The starting design is an antibody Fv set against an MJ1316 RNA cyclic group end recognition domain-containing protein from TACK group archaea, possibly just one domain of it.

Target: MGKGRVAEIISEMLYKPGERPEDYEIIFISRDERGNTEVVRGDEIRALHDRIIVRGREIPHHRIVEIRRRGIVLWKK

Starting design: VH: EVQLVESGGGLVQPGGSLRLSCAASGFTFSRNEMHWVRQAPGKGLEWVASIFPDGGLTYYADSVKGRFTISADTSKNTAYLQMNSLRAEDTAVYYCARGPWTGKVGFDYWGQGTLVTVSS VL: DIQMTQSPSSLSASVGDRVTITCRASQSIIMMLAWYQQKPGKAPKLLIYSATSLYSGVPSRFSGSRSGTDFTLTISSLQPEDFATYYCQQNMSMPATFGQGTKVEIK

A model of the two together, with the target as the first chain:
Amino acid sequence: MGKGRVAEIISEMLYKPGERPEDYEIIFISRDERGNTEVVRGDEIRALHDRIIVRGREIPHHRIVEIRRRGIVLWKK
Amino acid sequence: EVQLVESGGGLVQPGGSLRLSCAASGFTFSRNEMHWVRQAPGKGLEWVASIFPDGGLTYYADSVKGRFTISADTSKNTAYLQMNSLRAEDTAVYYCARGPWTGKVGFDYWGQGTLVTVSS
Amino acid sequence: DIQMTQSPSSLSASVGDRVTITCRASQSIIMMLAWYQQKPGKAPKLLIYSATSLYSGVPSRFSGSRSGTDFTLTISSLQPEDFATYYCQQNMSMPATFGQGTKVEIK
Repeated sequence: MGKGRVAEIISEMLYKPGERPEDYEIIFISRDERGNTEVVRGDEIRALHDRIIVRGREIPHHRIVEIRRRGIVLWKK
Repeated sequence: EVQLVESGGGLVQPGGSLRLSCAASGFTFSRNEMHWVRQAPGKGLEWVASIFPDGGLTYYADSVKGRFTISADTSKNTAYLQMNSLRAEDTAVYYCARGPWTGKVGFDYWGQGTLVTVSS
Repeated sequence: DIQMTQSPSSLSASVGDRVTITCRASQSIIMMLAWYQQKPGKAPKLLIYSATSLYSGVPSRFSGSRSGTDFTLTISSLQPEDFATYYCQQNMSMPATFGQGTKVEIK
């Protein structure tokens, strides 16, 4: 349900003409035991089929909890 | 200007090893993926391996997993392909290519290739 | 793995012809498709990225389009320097697979 939407937003961020990846924020669950979140900008990621790569780490789409564009929430888990 | 120069190709017997080098200039590895693509004589392009920036995640074609290792030395601005347990079907021209991070652009610069021949 | 099926495998054309080459992905790759040109004895050159975007320095007679998982490279008016082999490639999933290639020959 929400996972198809995440992949679509990331694809539009990267490939839709006129979009700027640096305008996006992607929030995901860190792997630590406290369940902290991390925020990265859209220009820091590499998209693969079912995950993103951020700073040498593979992050599955299901760990993404929120995506913002210019500060406005586009999608939230 | 961006340049990629491969070296280290040659003739090797089956079961042997070679190390290919890809000397890069005009850019740094911090914002670029590095890739190896091979082309057997008279055949099409086959992706072999990739190394991603920041943390060095690596990916390999099934045909080379466990035998080939891609690496990069940022201090020398050079990527490598260590090829072990070589087989006749590994005979090809080996190209290195860069892909700007985030993968949007594809492989925008290529070297001229280095020939690897695996023969008895 | 995502398979890239490219057609035709070869074609013959004259200077000035409109040439169309197709590439089909076995599953969705969204817009993560590139087209390359390769001349004998030379490395490939990037022509089109993100399915439709013209790479810097590439003549405007080259264009790319997408319909679902079907991708097309078009050369609107073939020039003598365009006789070459063309490859598509998906870069959405590893392995980053290439199509089998299309050789464009002079008629």

Residues are numbered sequentially along each chain. All structures and binding outcomes here are computed, and none has been measured.

The Fv gathers around target Arg46, a strand residue that forms a salt bridge with heavy-chain Glu33, packs against heavy-chain Phe52 and Trp101, and hydrogen-bonds with light-chain Asn91. Heavy-chain CDR2 covers the target from Ile53 to Glu58. Light-chain CDR1 rests on the target helix bearing Ser11 and Tyr15, while light-chain CDR3 reaches target His49.

## Variant 1

With light-chain methionine 92 changed to glutamate, the Fv is predicted to be an inferior binder. This CDR3 methionine packs against target His49, and the two share a backbone hydrogen bond. The variant has no reliable placement on the target, so its contacts are unknown, but a charge may be costly in this spot.

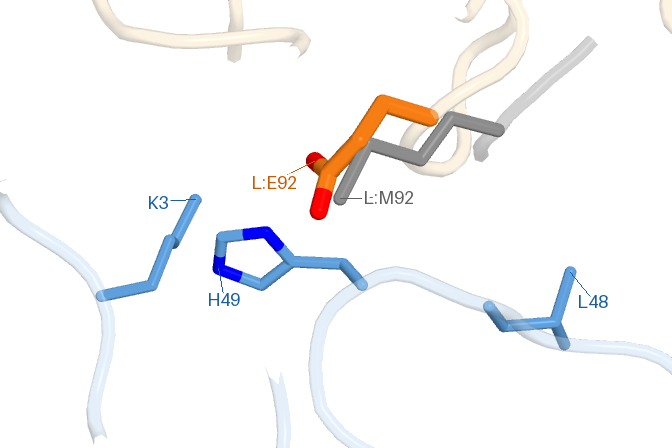
Light-chain methionine 92 to glutamate near target Lys3, Leu48 and His49, with the old side chain gray, the new one orange and target residues blue. These views use one predicted model apiece and draw its polar contacts as dashes; the text follows the consensus of the predictions, so the two can differ.

## Variant 2

Mutating light-chain methionine 31 to isoleucine gives weaker predicted binding than the baseline. The CDR1 methionine lies against target Tyr15, whereas the isoleucine variant cannot be positioned with confidence. A flexible, sulfur-bearing chain plausibly fits the ring better than a stiff, branched one.

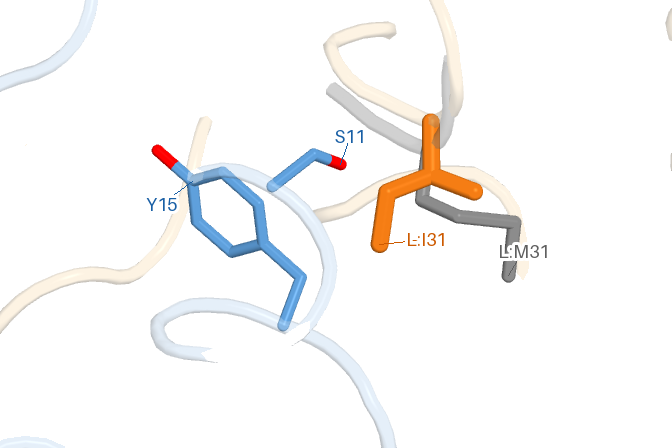
Light-chain methionine 31 to isoleucine, with target Ser11 and Tyr15.

## Variant 3

When heavy-chain threonine 102 becomes valine, predicted binding goes down. The CDR3 threonine packs on target Ile45, and the variant's binding mode is uncertain. Valine has nearly the same shape, which suggests that the missing hydroxyl matters.

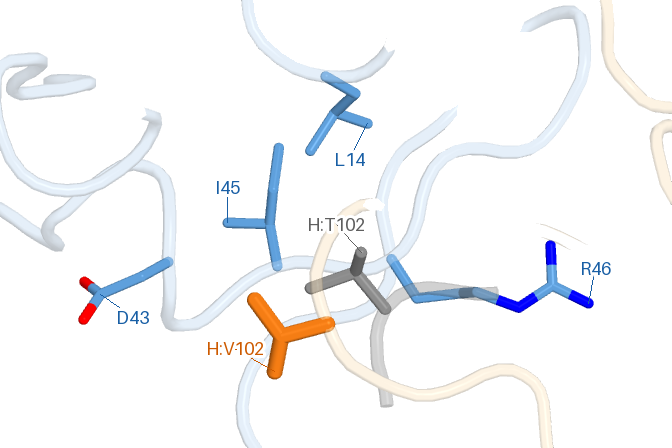
Heavy-chain threonine 102 to valine, with target Leu14, Asp43, Ile45 and Arg46.

## Variant 4

Changing light-chain serine 28 to asparagine yields a roughly equivalent binder in the prediction. Neither residue makes lasting contact with the target from this CDR1 position, and the baseline stays.

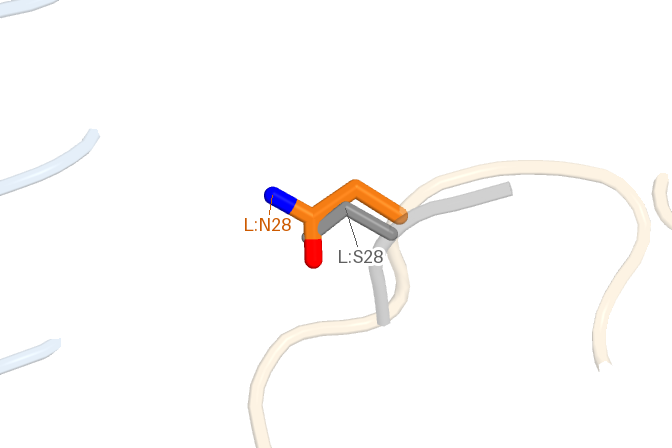
Light-chain serine 28 to asparagine, with no target residue near enough to draw.

## Variant 5

Pairing light-chain serine 28 to asparagine with light-chain methionine 31 to isoleucine gives a variant expected to bind more weakly. No dependable arrangement emerges. Given the single mutations, the likely cause is losing the methionine against target Tyr15.

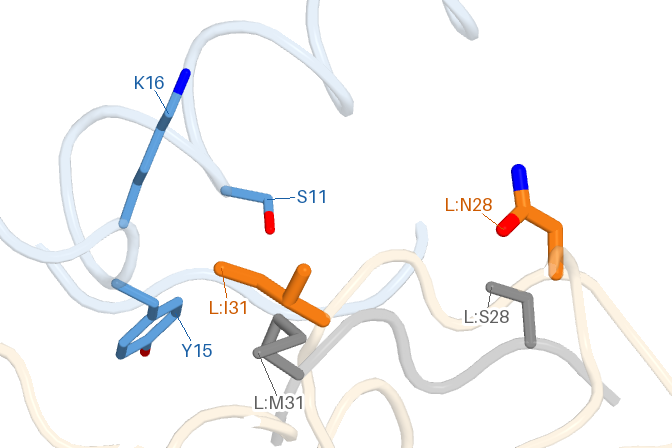
Light-chain methionine 31 to isoleucine and serine 28 to asparagine, with target Ser11, Tyr15 and Lys16.

## Variant 6

With heavy-chain phenylalanine 52 to tyrosine and light-chain asparagine 91 to aspartate, modelled binding falls. The phenylalanine packs on target Arg46 and Ile53, and the asparagine hydrogen-bonds to that same arginine. An added hydroxyl or charge could disturb this pocket, but the complex is too uncertain to say, and neither mutation is tested alone.

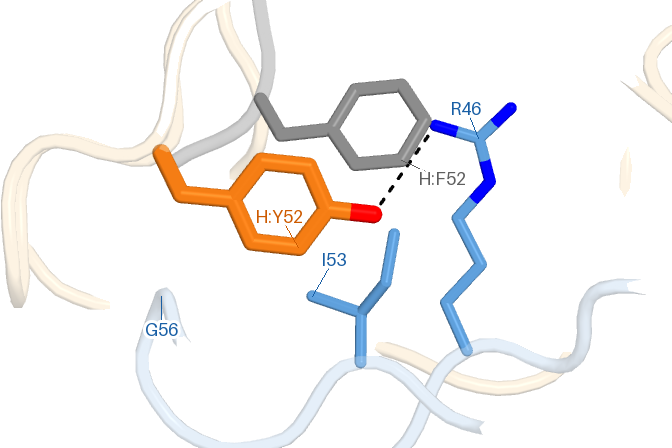
Heavy-chain phenylalanine 52 to tyrosine, with target Arg46, Ile53 and Gly56.

## Variant 7

Heavy-chain valine 105 to aspartate, together with light-chain serine 28 to asparagine, makes a far superior predicted binder. The CDR3 valine has no stable target contact, whereas the aspartate packs against target Tyr15 and hydrogen-bonds to it, as suits a carboxylate beside a phenol. Light-chain Asn28 still makes no lasting contact and is neutral alone, so the aspartate probably drives the gain.

Nearby, heavy-chain Thr102 gains contact with target Pro21 and a hydrogen bond to the backbone of target Asp43, and heavy-chain Pro100 meets target Arg46. Heavy-chain Trp101 loses its backbone bond to target Glu44 and its packing on Ile45 and Arg46. Both mutations enter the baseline.

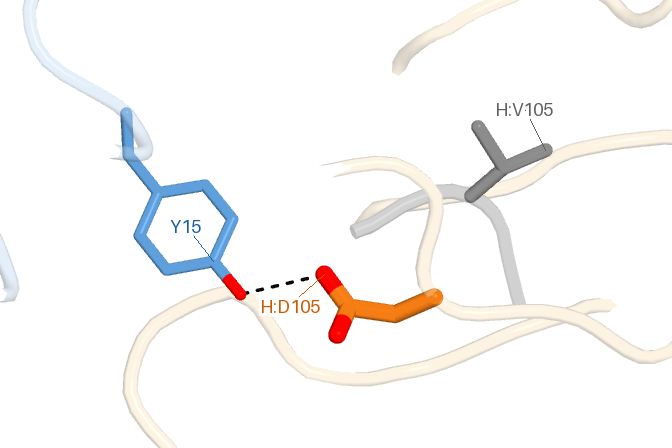
Heavy-chain valine 105 to aspartate, with target Tyr15.

## Variant 8

The variant carrying heavy-chain glutamate 33 to aspartate and light-chain methionine 92 to glycine is predicted to bind about as well as the baseline. The shorter acid keeps the salt bridge to target Arg46. Glycine gives up packing on target His49 but retains the backbone hydrogen bond.

Light-chain Ile30 and Met32 now reach target His49 and Leu48 respectively, while the recently gained contacts of heavy-chain Pro100 and Thr102 disappear. These shifts may cancel out. Neither mutation is kept.

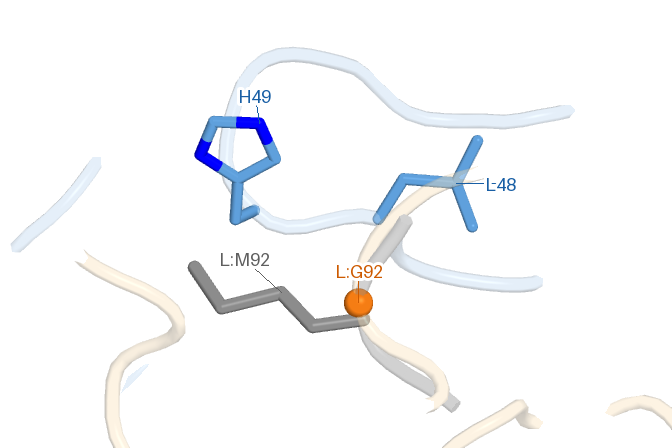
Light-chain methionine 92 to glycine, with target Leu48 and His49.

## Variant 9

When light-chain methionine 31 to isoleucine is made on the updated baseline, predicted binding drops sharply. The methionine again starts against target Tyr15, and the variant again lacks a credible placement. The new hydrogen bond to that tyrosine apparently cannot compensate.

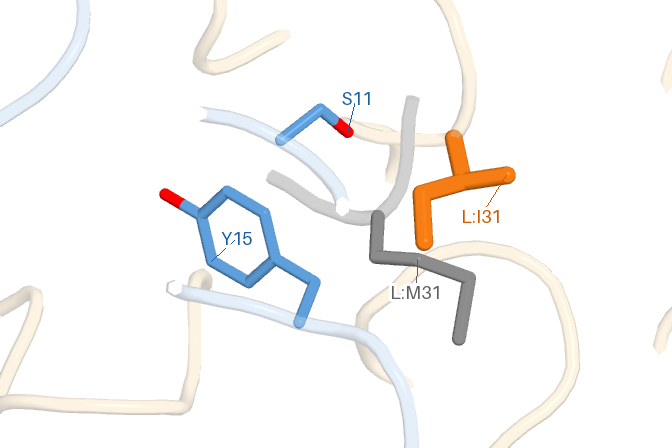
Light-chain methionine 31 to isoleucine, beside target Ser11 and Tyr15.

## Variant 10

With heavy-chain glycine 99 to lysine and light-chain methionine 92 to glycine installed, the Fv is expected to be a much better binder. The heavy-chain CDR3 glycine has no persistent contact, while the lysine packs on target Arg46 despite their like charges. Light-chain Gly92 preserves the backbone bond to target His49.

Heavy-chain Trp101 now packs on target Ile45, Arg46 and Ile53, as heavy-chain Phe52 and Pro100 leave the arginine. This repacking may outweigh the repulsion, though neither mutation can be credited separately. Both are carried forward.

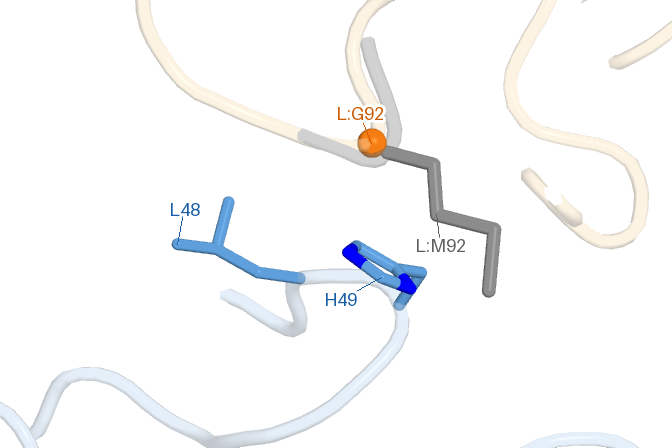
Light-chain methionine 92 to glycine, next to target Leu48 and His49.

## Variant 11

Against this baseline, light-chain methionine 32 to leucine plus light-chain glycine 92 to threonine is computed to bind far more weakly. The methionine sits on target Ala47 and Leu48, but the leucine contacts target Tyr15 instead. The threonine keeps the backbone bond to target His49 and adds another hydrogen bond there.

Meanwhile, three hydrogen bonds vanish: heavy-chain Asp105 to target Tyr15, heavy-chain Thr102 to target Ile45, and light-chain Asn28 to target His49, a backbone bond the baseline has acquired. Either mutation could be shifting the Fv, with a local gain costing more elsewhere.

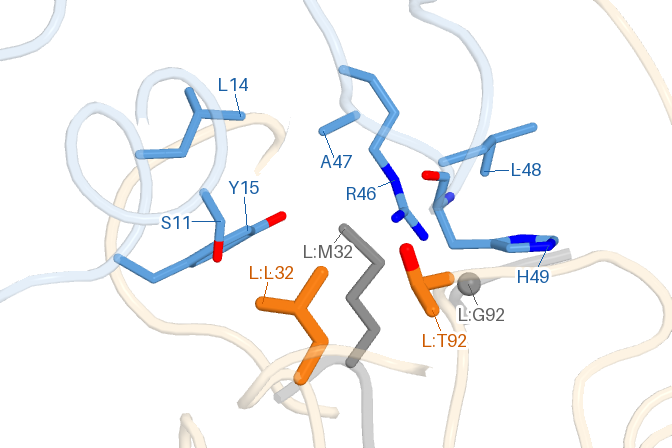
Light-chain methionine 32 to leucine and glycine 92 to threonine, with target Ser11, Leu14, Tyr15 and Arg46 through His49.

## Variant 12

With light-chain asparagine 28 to aspartate and light-chain glycine 92 to leucine, predicted binding goes down steeply. Both original residues use their backbones to hydrogen-bond to target His49, and the variant has no trustworthy binding mode. Leucine may crowd a site that accepts glycine or flexible methionine, but the new charge could also be responsible.

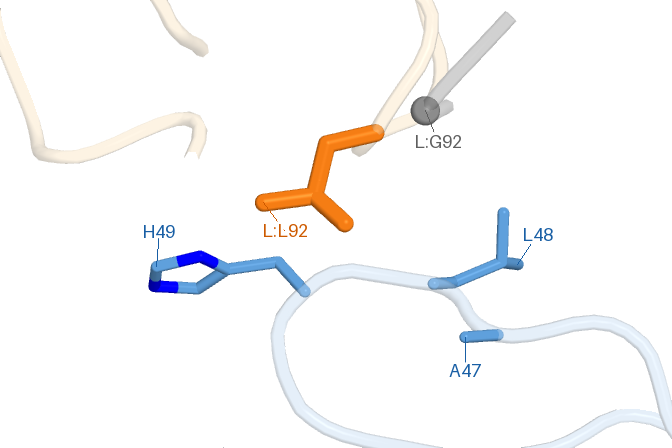
Light-chain glycine 92 to leucine, with target Ala47, Leu48 and His49.

## Variant 13

Light-chain isoleucine 29 to valine gives an essentially equivalent predicted binder. Both CDR1 residues only graze target His49, so one carbon fewer seems to matter little. The isoleucine stays.

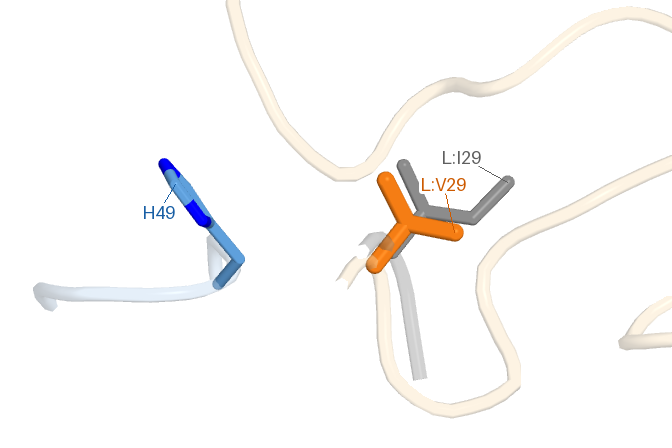
Light-chain isoleucine 29 to valine, with target His49.

## Variant 14

The light-chain asparagine 91 to leucine variant is predicted to bind more tightly than the baseline. By this stage the asparagine holds target Arg46 only through its backbone, and leucine keeps that bond. The contacts do not explain the gain, although a nonpolar side chain may sit more comfortably than an amide with no target partner. The leucine joins the baseline.

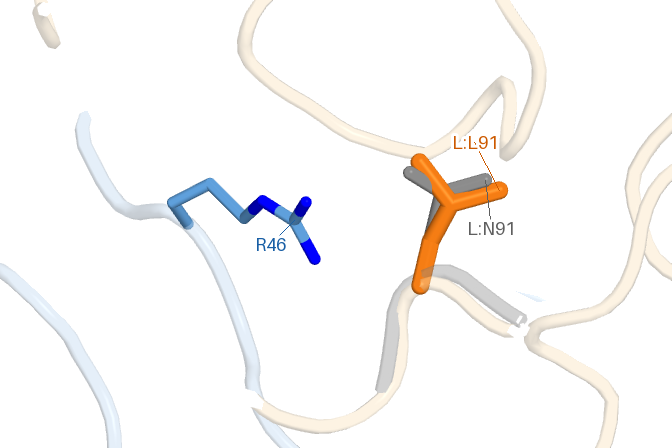
Light-chain asparagine 91 to leucine, with target Arg46.

## Variant 15

When light-chain asparagine 28 becomes threonine, predicted binding stays about level. The bond to target His49 survives, as it uses the light-chain backbone. A salt bridge between heavy-chain Arg31 and target Asp43 is lost at little apparent cost. The asparagine is retained.

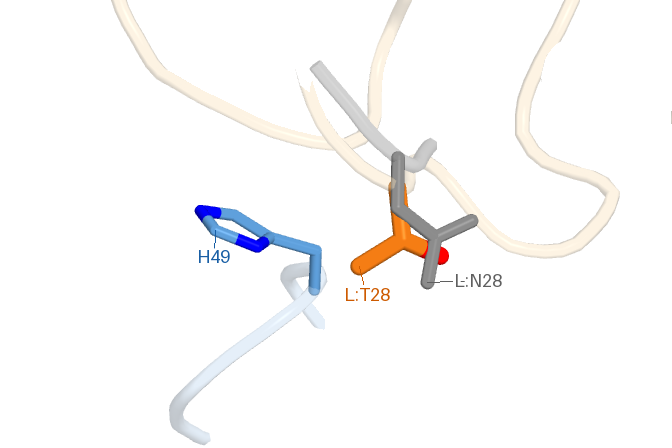
Light-chain asparagine 28 to threonine, with target His49.

## The resulting design

Variant 14 is the best overall, with a confidently modelled interface and far stronger predicted binding than the start. It carries heavy-chain Lys99 and Asp105, and light-chain Asn28, Leu91 and Gly92.

Final design: VH: EVQLVESGGGLVQPGGSLRLSCAASGFTFSRNEMHWVRQAPGKGLEWVASIFPDGGLTYYADSVKGRFTISADTSKNTAYLQMNSLRAEDTAVYYCARKPWTGKDGFDYWGQGTLVTVSS VL: DIQMTQSPSSLSASVGDRVTITCRASQNIIMMLAWYQQKPGKAPKLLIYSATSLYSGVPSRFSGSRSGTDFTLTISSLQPEDFATYYCQQLGSMPATFGQGTKVEIK

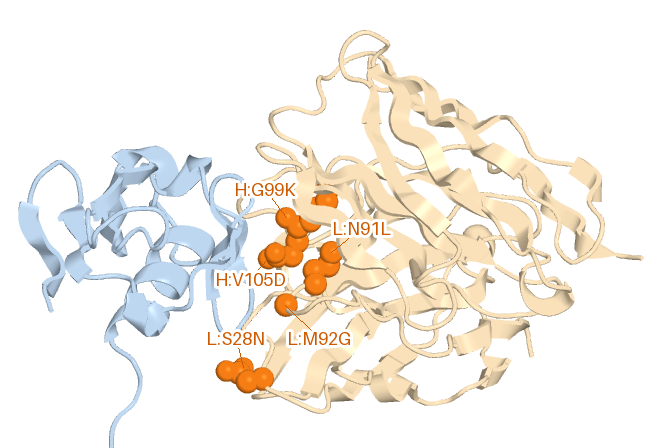
The final complex, with the target pale blue, the binder pale orange and side chains that differ from the start as orange spheres.

## What the target wants

The predictions favor surrounding target Arg46 with an acid at heavy-chain 33, packing from heavy-chain Trp101 and Lys99, and a backbone bond from light-chain 91, where leucine is preferred to asparagine. At target Tyr15, they favor a hydrogen-bonding aspartate at heavy-chain 105 and a flexible methionine at light-chain 31. Heavy-chain 102 appears to need its hydroxyl, near the backbone of target Asp43 and Ile45.

Target His49 is held largely through backbone bonds, with glycine at light-chain 92 and some freedom at light-chain 28 and 29. The best design also keeps heavy-chain Phe52 on target Ile53 and light-chain Met32 on target Ala47 and Leu48.

The clearest mutations to avoid are isoleucine at light-chain 31, glutamate at light-chain 92 and valine at heavy-chain 102. Tyrosine at heavy-chain 52, aspartate at light-chain 28 or 91, leucine at light-chain 32, and threonine or leucine at light-chain 92 also deserve caution, though their predicted losses come only from paired mutations.